Biochemist: Which surface of the target, the Lj965 prophage protein, does this nanobody cover? Here are the sequences.

Target: MTTIIGFEEYFSKIERKNCMRLIPVKQATTLLKRICNDKSKYREIKLLTAKKGRSITVKNNGIELTLIENGYLHFSKNYSLKEISTCRHAVQAAFRKEFPRSNRAYLMTVLE

Starting nanobody: EVQLVESGGGLVQAGGSLRLSCVASGILLSNAPNAWYRQPPGNERDWVATIEDDETDYADSVKGRFTVSRDNAKNTLYLQMNSLEPEDTATYYCWDELHKIWGQGTLVTVSS

A model of the two together, with the target as the first chain:
């Protein structure tokens, strides 16, 4: 039986539950490598720590990759998808920085 | 109506095998990555395996014992589970990444 706390809180909780999944950090690393490609089917990957206090978001528009960190650092930076190795290094470094002791992460995605 | 329906769960002795099926209706599984998750009693839903196109990936705890596959003609995702252990006891859920939908789950109980 679903407990209704409040209209907006109830719908937000359902949306997070339906869209968010807990995955091992090894799988998160694999997904982060996949989005760093101009042919990626992923448009966005967001990873949150278990307590949801820190996150990284990676957006791919087919030309540029936008890396957003919200945790120990708070910034956004764009990278050219013509330089895939640079994109992968930047994204992996951000993930290690924001998730230094995590074994699992919450995952949200947007596809085409 | 759009839905994923899992089947094939049941009670099995340790060391045994089960094959789970997830039949999709209203969507095509081949348009997105599909995955199996499991929720042990009293725990969160954990990632088990993903298939994207012809690439598969597995949680460390099931590698070598479980195989995910997809039959696109039947619009069905499979999970072959061999060498089952009591720790594999869980409700198993099918997931479609594009439409962000879960099945209702199928219970697998592994007894010693």
């Amino acid at each position: 039986m679903t407990t209704i706390i409040g209209f907006e809180e109830y719908f937000s909780k359902i949306e997070r539950k339906n869209c968010m999944r807990l995955i091992p950090v090894k799988q998160a690393t694999t997904l982060l490598k996949r989005i760093c490609n101009d042919k990626s089917k992923y448009r966005e990957i967001k990873l949150l720590t278990a307590k949801k206090g820190r996150s990284i978001t990676v957006k791919n528009n087919g030309i540029e990759l936008t890396l957003i960190e919200n945790g120990y650092l708070h910034f956004s930076k764009n990278y050219s998808l013509k330089e895939i190795s640079t994109c992968r290094h930047a994204v992996q470094a951000a993930f290690r920085k924001e998730f230094p002791r995590s074994n699992r992460a919450y995952l949200m995605t947007v596809l085409e | 109506e759009v839905q994923l329906v899992e089947s094939g769960g049941g009670l099995v002795q340790a060391g045994g095998s089960l094959r789970l099926s997830c039949v999709a209706s209203g969507i095509l599984l081949s348009n997105a990555p599909n995955a199996w998750y499991r929720q042990p009693p009293g725990n969160e839903r954990d990632w088990v395996a993903t298939i994207e196109d012809d690439e598969t990936d597995y949680a460390d705890s099931v590698k070598g014992r479980f195989t995910v596959s997809r039959d696109n003609a039947k619009n069905t995702l499979y999970l072959q589970m061999n060498s089952l252990e009591p720790e594999d006891t869980a409700t198993y859920y099918c997931w479609d990444e594009l439409h962000k939908i879960w099945g209702q789950g199928t219970l697998v109980t592994v007894s010693s």

Structural biologist: It covers a patch of helices, strands and loops rich in positive charge, including the target's Arg21, Lys26, Arg34, Lys41 and Arg104. The structures are predictions, and every binding outcome is inferred from them rather than measured. Numbering runs sequentially along each chain, not by an antibody scheme.

Biochemist: What does K100Q do in the first round?

Structural biologist: Lys100, in the binder's CDR3 loop, hydrogen-bonds to the backbone and side chain of target Thr109. The mutant is predicted to bind more weakly. Glutamine keeps the side-chain bond and rests against target Cys19, but loses the backbone bond, which may explain the cost. The starting sequence remains the working design.

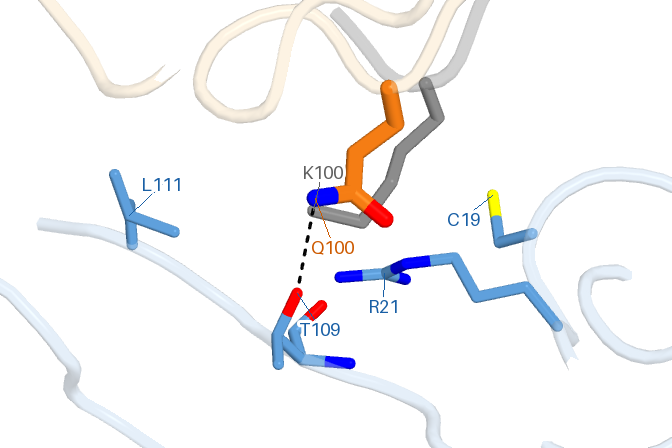
K100Q beside target Cys19, Arg21, Thr109 and Leu111, with the old side chain gray, the new one orange and target residues blue. Only one of the repeated predictions is pictured each time, with dashes for its possible hydrogen bonds; only those that persist from model to model count as bonds in the text.

Biochemist: What about L28M+E55D+L98K+K100Q?

Structural biologist: Leu28 in CDR1 has no lasting contact, and Glu55 in CDR2 forms a salt bridge with target Arg34. In CDR3, Leu98 grazes target Leu111 and Glu112, while Lys100 holds Thr109. This combination ranks worse. Met28 stays uninvolved, Lys98 only brushes Leu111, and Gln100 behaves as before. The shorter Asp55 loses Arg34, a plausible contributor that this round cannot isolate.

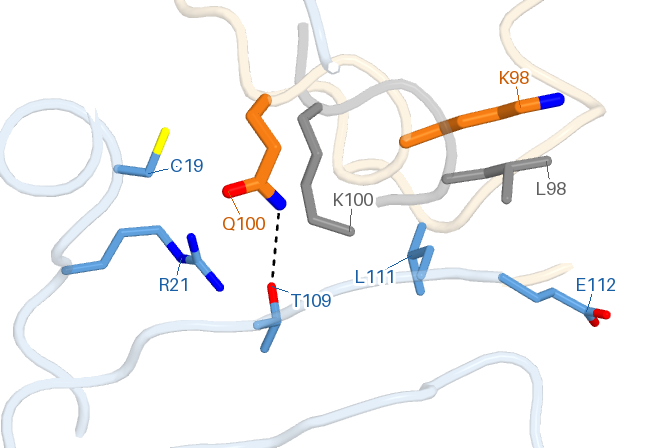
L98K+K100Q near target Cys19, Thr109, Leu111 and Glu112.

Biochemist: How does D53E fare?

Structural biologist: Asp53 in CDR2 pairs with target Lys41. Predicted binding is far weaker with glutamate, and the nanobody has no reliable placement. Since the charge is unchanged, the extra length may be the problem, but there are no dependable contacts to confirm it.

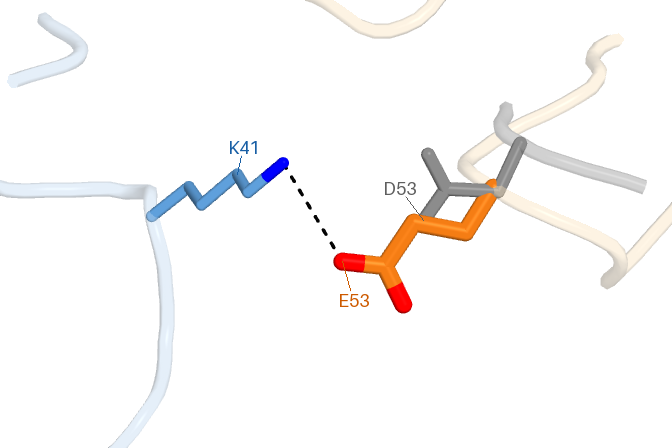
D53E with target Lys41.

Biochemist: And next door, E52W?

Structural biologist: The binder's Glu52 makes a salt bridge to target Arg34. Tryptophan ranks worse. Its ring lies against target Lys41 and Tyr42, but that packing apparently does not repay the lost charge pair.

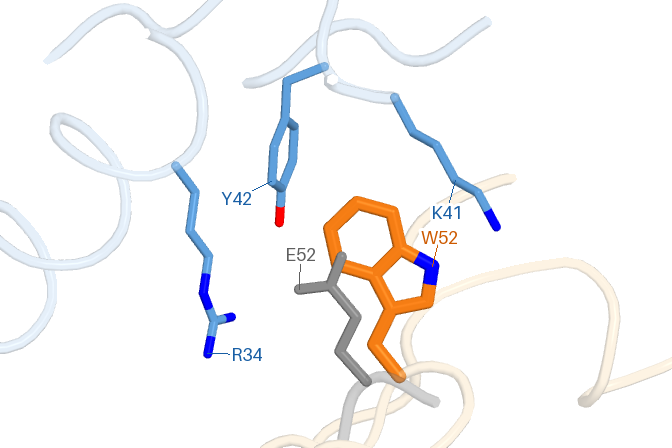
E52W among target Arg34, Lys41 and Tyr42.

Biochemist: What happens with L29F+N31S+A32D+K100Q?

Structural biologist: In CDR1, Leu29 and Asn31 have no regular partners and Ala32 skims target Leu111; Lys100 has its bonds to target Thr109. The variant is predicted to bind more weakly. Phe29 finds no partner, though Ser31 hydrogen-bonds to target Lys41 and Asp32 meets Leu111. Gln100 again lacks the backbone bond. That loss, or putting a charge against a hydrophobic leucine, could outweigh the gains.

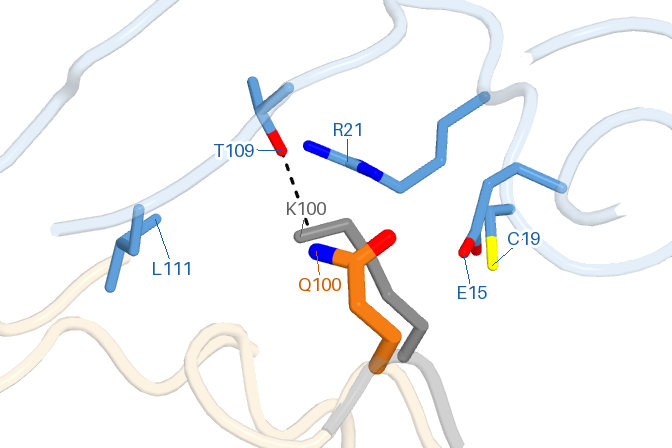
K100Q with target Glu15, Cys19, Arg21, Thr109 and Leu111.

Biochemist: And N31D+E52D+L98M+K100Q?

Structural biologist: Beforehand, the binder's Asn31 is unengaged, Glu52 pairs with target Arg34, Leu98 grazes the target's C-terminal end, and Lys100 bonds to Thr109. This set ranks better and becomes the working design.

Asp52 switches to a salt bridge with target Lys41, Met98 settles against target Glu112, and Asp31 has no stable contact. Gln100 now bonds to both backbone and side chain of Thr109 while touching Cys19, and binder Trp102 gains a hydrogen bond to the backbone of target Asn18. K100Q was unfavorable alone, so the benefit probably comes from its companions or from the combination.

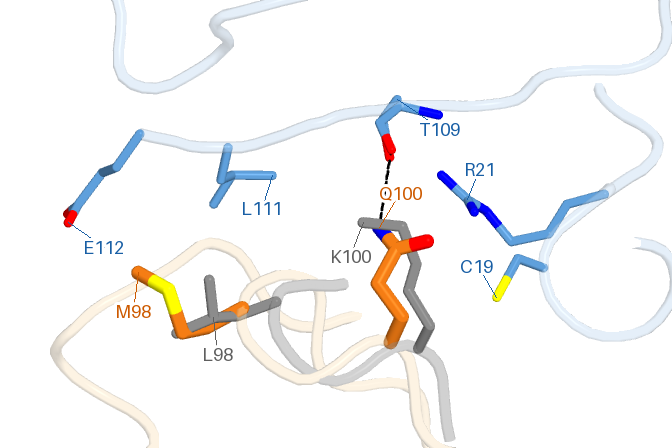
L98M+K100Q near target Cys19, Thr109, Leu111 and Glu112.

Biochemist: From there, what does L29F+D52E+E55D+E97D do?

Structural biologist: Binder Leu29 has no partner, while Asp52 and Glu55 pair with target Lys41 and Arg34, respectively. Glu97 in CDR3 bridges to target Arg21, hydrogen-bonds to Thr109 and leans on Tyr42 and Leu111. The ranking is essentially unchanged, so the working design stays.

Asp97 adds a hydrogen bond to Tyr42. Meanwhile Glu52 returns to Arg34, Asp55 scarcely reaches it, Phe29 stays free, and binder Tyr37 loses its hydrogen bond to Arg21. Gains and losses may cancel.

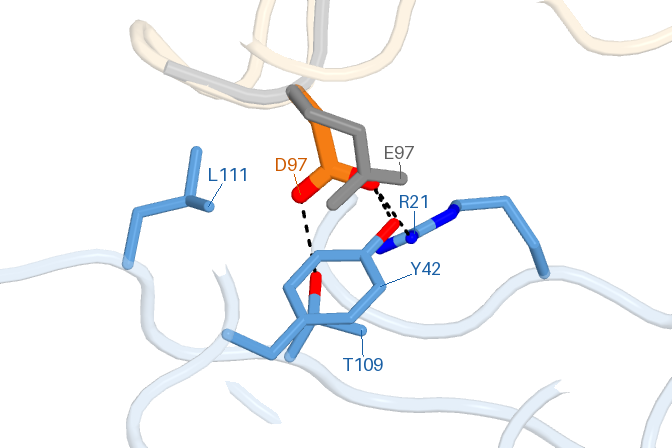
E97D among target Arg21, Tyr42, Thr109 and Leu111.

Biochemist: What of D52M+E55R+D57S+W95P?

Structural biologist: In CDR2, Asp52 pairs with target Lys41, and Glu55 and Asp57 with Arg34. Trp95 in CDR3 lies against target Cys19 and Arg21. The result ranks far worse, with no trustworthy binding arrangement. Removing acids, placing arginine near arginine and exchanging a broad ring for proline could each contribute.

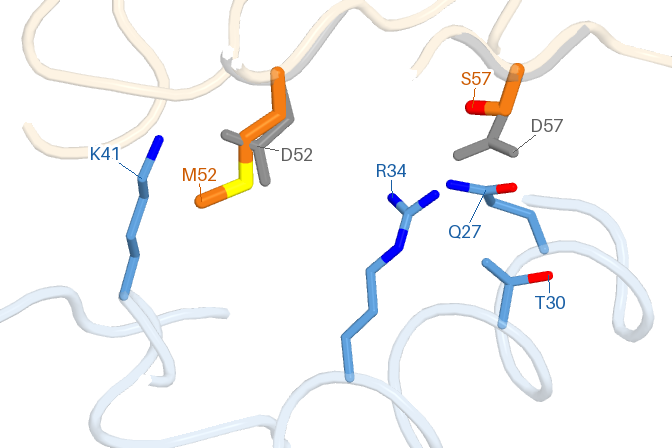
D52M+D57S laid onto the earlier design's pose, near target Gln27, Thr30, Arg34 and Lys41.

Biochemist: What about E97D alone?

Structural biologist: Binder Glu97 touches target Arg21, Tyr42, Thr109 and Leu111. With aspartate the nanobody is predicted to bind more tightly, and the mutation is carried forward. Asp97 keeps the Arg21 salt bridge and Thr109 bond and now hydrogen-bonds to Tyr42, while binder Asp57 gains contact with target Gln27. The shorter acid seems to position its carboxylate better, suggesting that its earlier companions together masked a benefit.

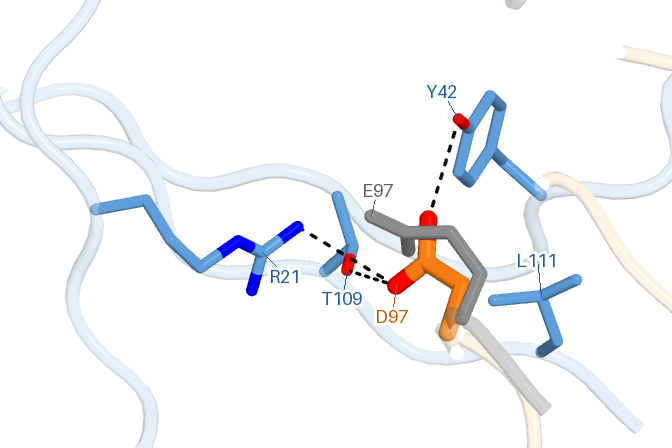
E97D with target Arg21, Tyr42, Thr109 and Leu111.

Biochemist: How does S30D turn out?

Structural biologist: Ser30 in CDR1 makes no persistent contact with the target. The mutant ranks far worse and cannot be placed with confidence. The contacts do not explain this.

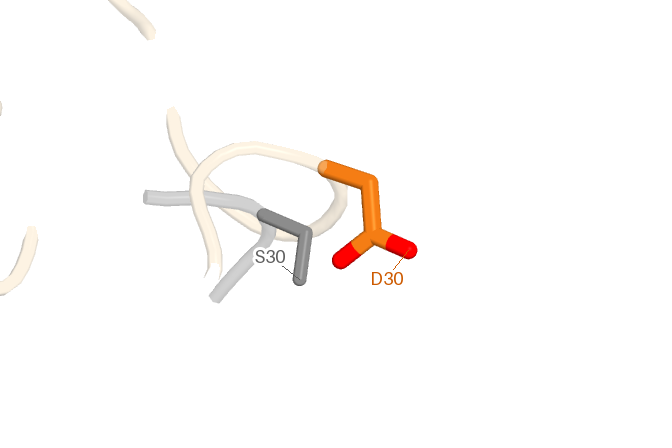
S30D, with no target residue close enough to draw.

Biochemist: And A32S+D52E+E55D+D97E?

Structural biologist: Binder Ala32 skims target Leu111, Asp52 and Glu55 pair with Lys41 and Arg34, and Asp97 engages Arg21, Tyr42, Thr109 and Leu111. Much weaker binding is predicted, without a settled pose. Every charge is preserved, so the reach of each acid may matter, although Ser32 could share the blame.

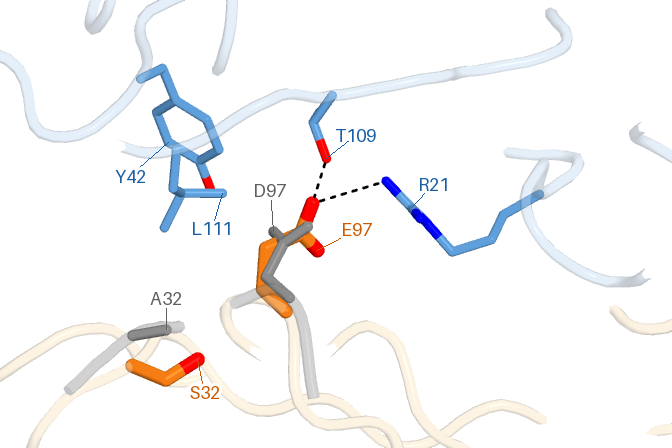
A32S+D97E near target Arg21, Tyr42, Thr109 and Leu111.

Biochemist: What does W95D do?

Structural biologist: The binder's Trp95 covers target Cys19 and Arg21. Aspartate ranks far worse, leaving the binding mode uncertain. An acid might seem a natural partner for arginine, but this spot probably needs the broad surface of the ring.

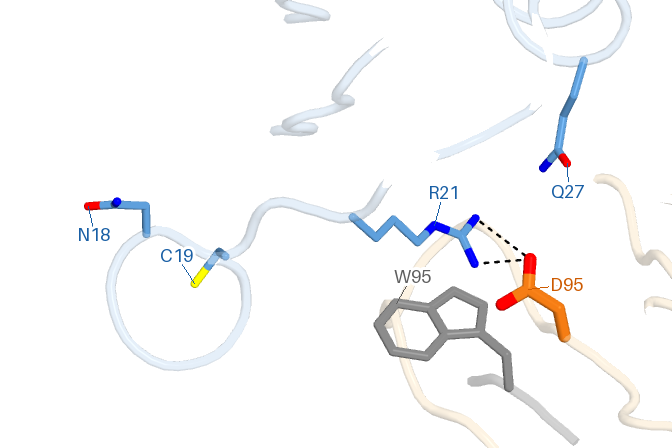
W95D with target Asn18, Cys19, Arg21 and Gln27.

Biochemist: And E55V?

Structural biologist: Binder Glu55 forms a salt bridge with target Arg34. The valine variant is predicted to bind far more weakly, and no convincing complex emerges. A short, uncharged side chain cannot replace that bridge, which is the likely reason.

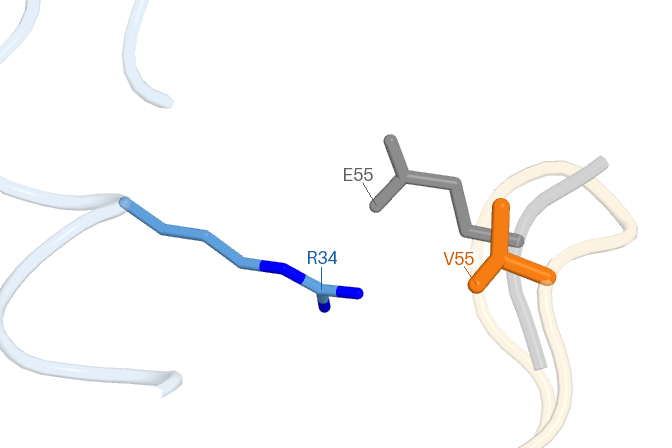
E55V beside target Arg34.

Biochemist: How about T50L+D52N+W95K+D97S?

Structural biologist: Thr50 in CDR2 lightly touches target Gln27. Binder Asp52 pairs with Lys41, Trp95 covers Cys19 and Arg21, and Asp97 links Arg21, Tyr42 and Thr109. This round ranks far worse, with no dependable pose. Losing acids and the ring while adding lysine near Arg21 probably suits this basic surface poorly, though the effects cannot be separated.

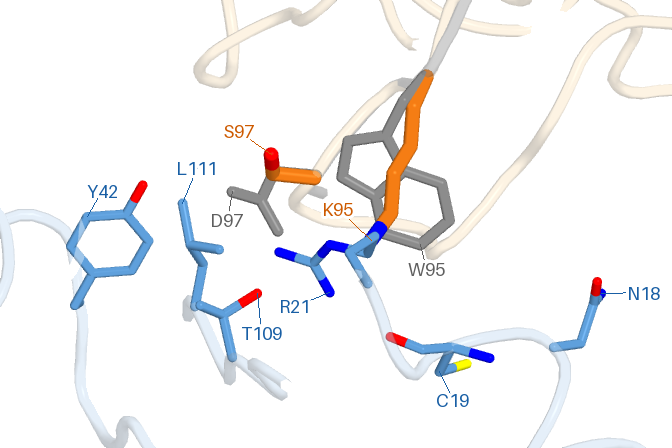
W95K+D97S laid onto the earlier design's pose, near target Cys19, Arg21, Tyr42 and Thr109.

Biochemist: What happens with W95G?

Structural biologist: Here too binder Trp95 starts against target Cys19 and Arg21. Predicted binding weakens greatly, and the placement is unreliable. Glycine adds no charge, so losing the ring is the simplest explanation shared with W95D.

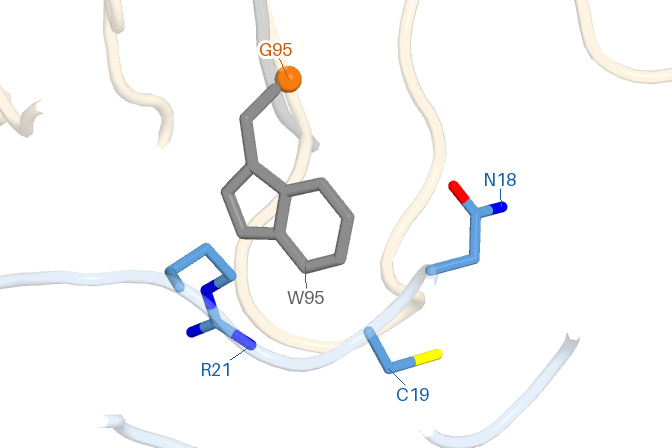
W95G laid onto the earlier design's pose, with target Asn18, Cys19 and Arg21.

Biochemist: What about N34T?

Structural biologist: The binder's Asn34, in CDR1, has no consistent target contact. Threonine ranks better and joins the working design. It has no consistent contact either, so the interface offers no explanation; an effect on the nanobody's own shape is only a possibility.

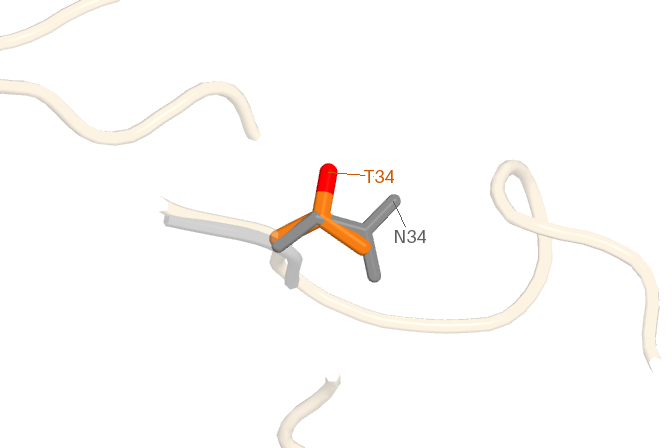
N34T, with no target residue near enough to show.

Biochemist: And M98A?

Structural biologist: Met98 in CDR3 now rests on target Leu111. Alanine ranks about level, and the working design keeps methionine. Ala98 hardly reaches Leu111, suggesting that this packing contributes little.

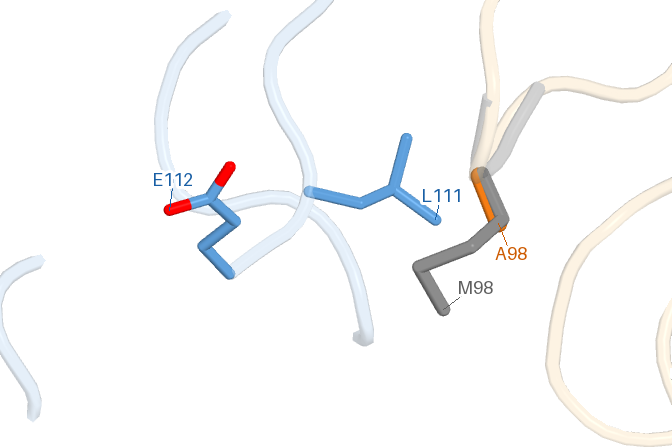
M98A beside target Leu111 and Glu112.

Biochemist: What does S30D do in this background?

Structural biologist: Binder Ser30 still lacks a regular target partner. Once again the mutant is predicted to bind far more weakly, with no credible pose. The contacts give no reason, though an acid beside binder Asp31 might disturb the loop.

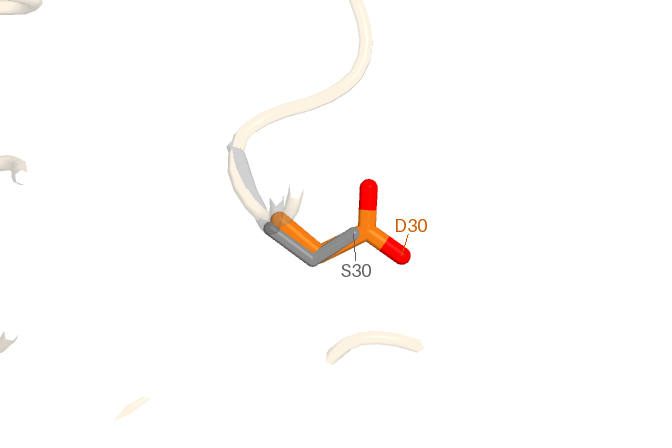
S30D laid onto the earlier design's pose, with no target residue close enough to draw.

Biochemist: Which design comes out best overall?

Structural biologist: The one carrying N31D+N34T+E52D+E97D+L98M+K100Q. It ranks far better than the start, although confidence in its predicted interface is only moderate.

Final nanobody: EVQLVESGGGLVQAGGSLRLSCVASGILLSDAPTAWYRQPPGNERDWVATIDDDETDYADSVKGRFTVSRDNAKNTLYLQMNSLEPEDTATYYCWDDMHQIWGQGTLVTVSS

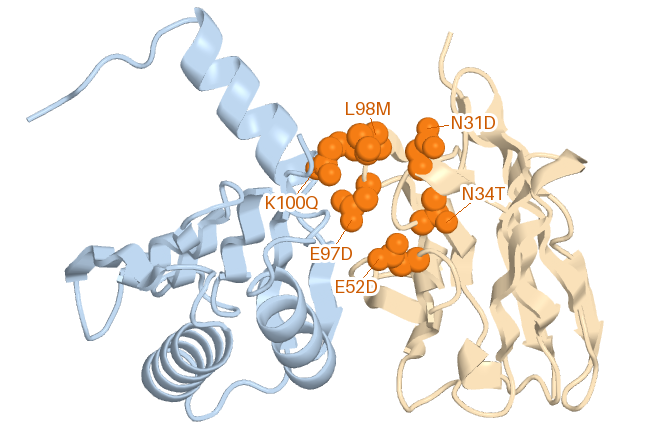
The whole final complex, with the target pale blue, the binder pale orange and side chains that differ from the start as orange spheres.

Biochemist: So what does this target want from a binder?

Structural biologist: The predictions favor acids of suitable length facing its basic residues. In CDR2, that means Asp52 and Asp53 toward target Lys41, and Glu55 and Asp57 toward Arg34. In CDR3, they favor Trp95 against target Cys19 and Arg21, and the short Asp97 linking Arg21, Tyr42 and Thr109. Binder position 100 seems best when it hydrogen-bonds to both backbone and side chain of Thr109, while position 98 tolerates methionine or alanine.

The framework also contributes modelled contacts, though no mutation tests them. Its Tyr37 and Trp102 lie against target Arg21, Trp47 covers Ile23, Pro24 and Gln27, and Glu44, Asp46 and Asp60 meet Tyr106, Arg104 and Lys26, respectively.

Away from direct contact, the predictions favor threonine at binder position 34 and disfavor aspartate at 30. At the interface, they argue against removing the Trp95 ring, trading the acids at 52 or 55 for hydrophobic residues, and treating aspartate and glutamate as interchangeable.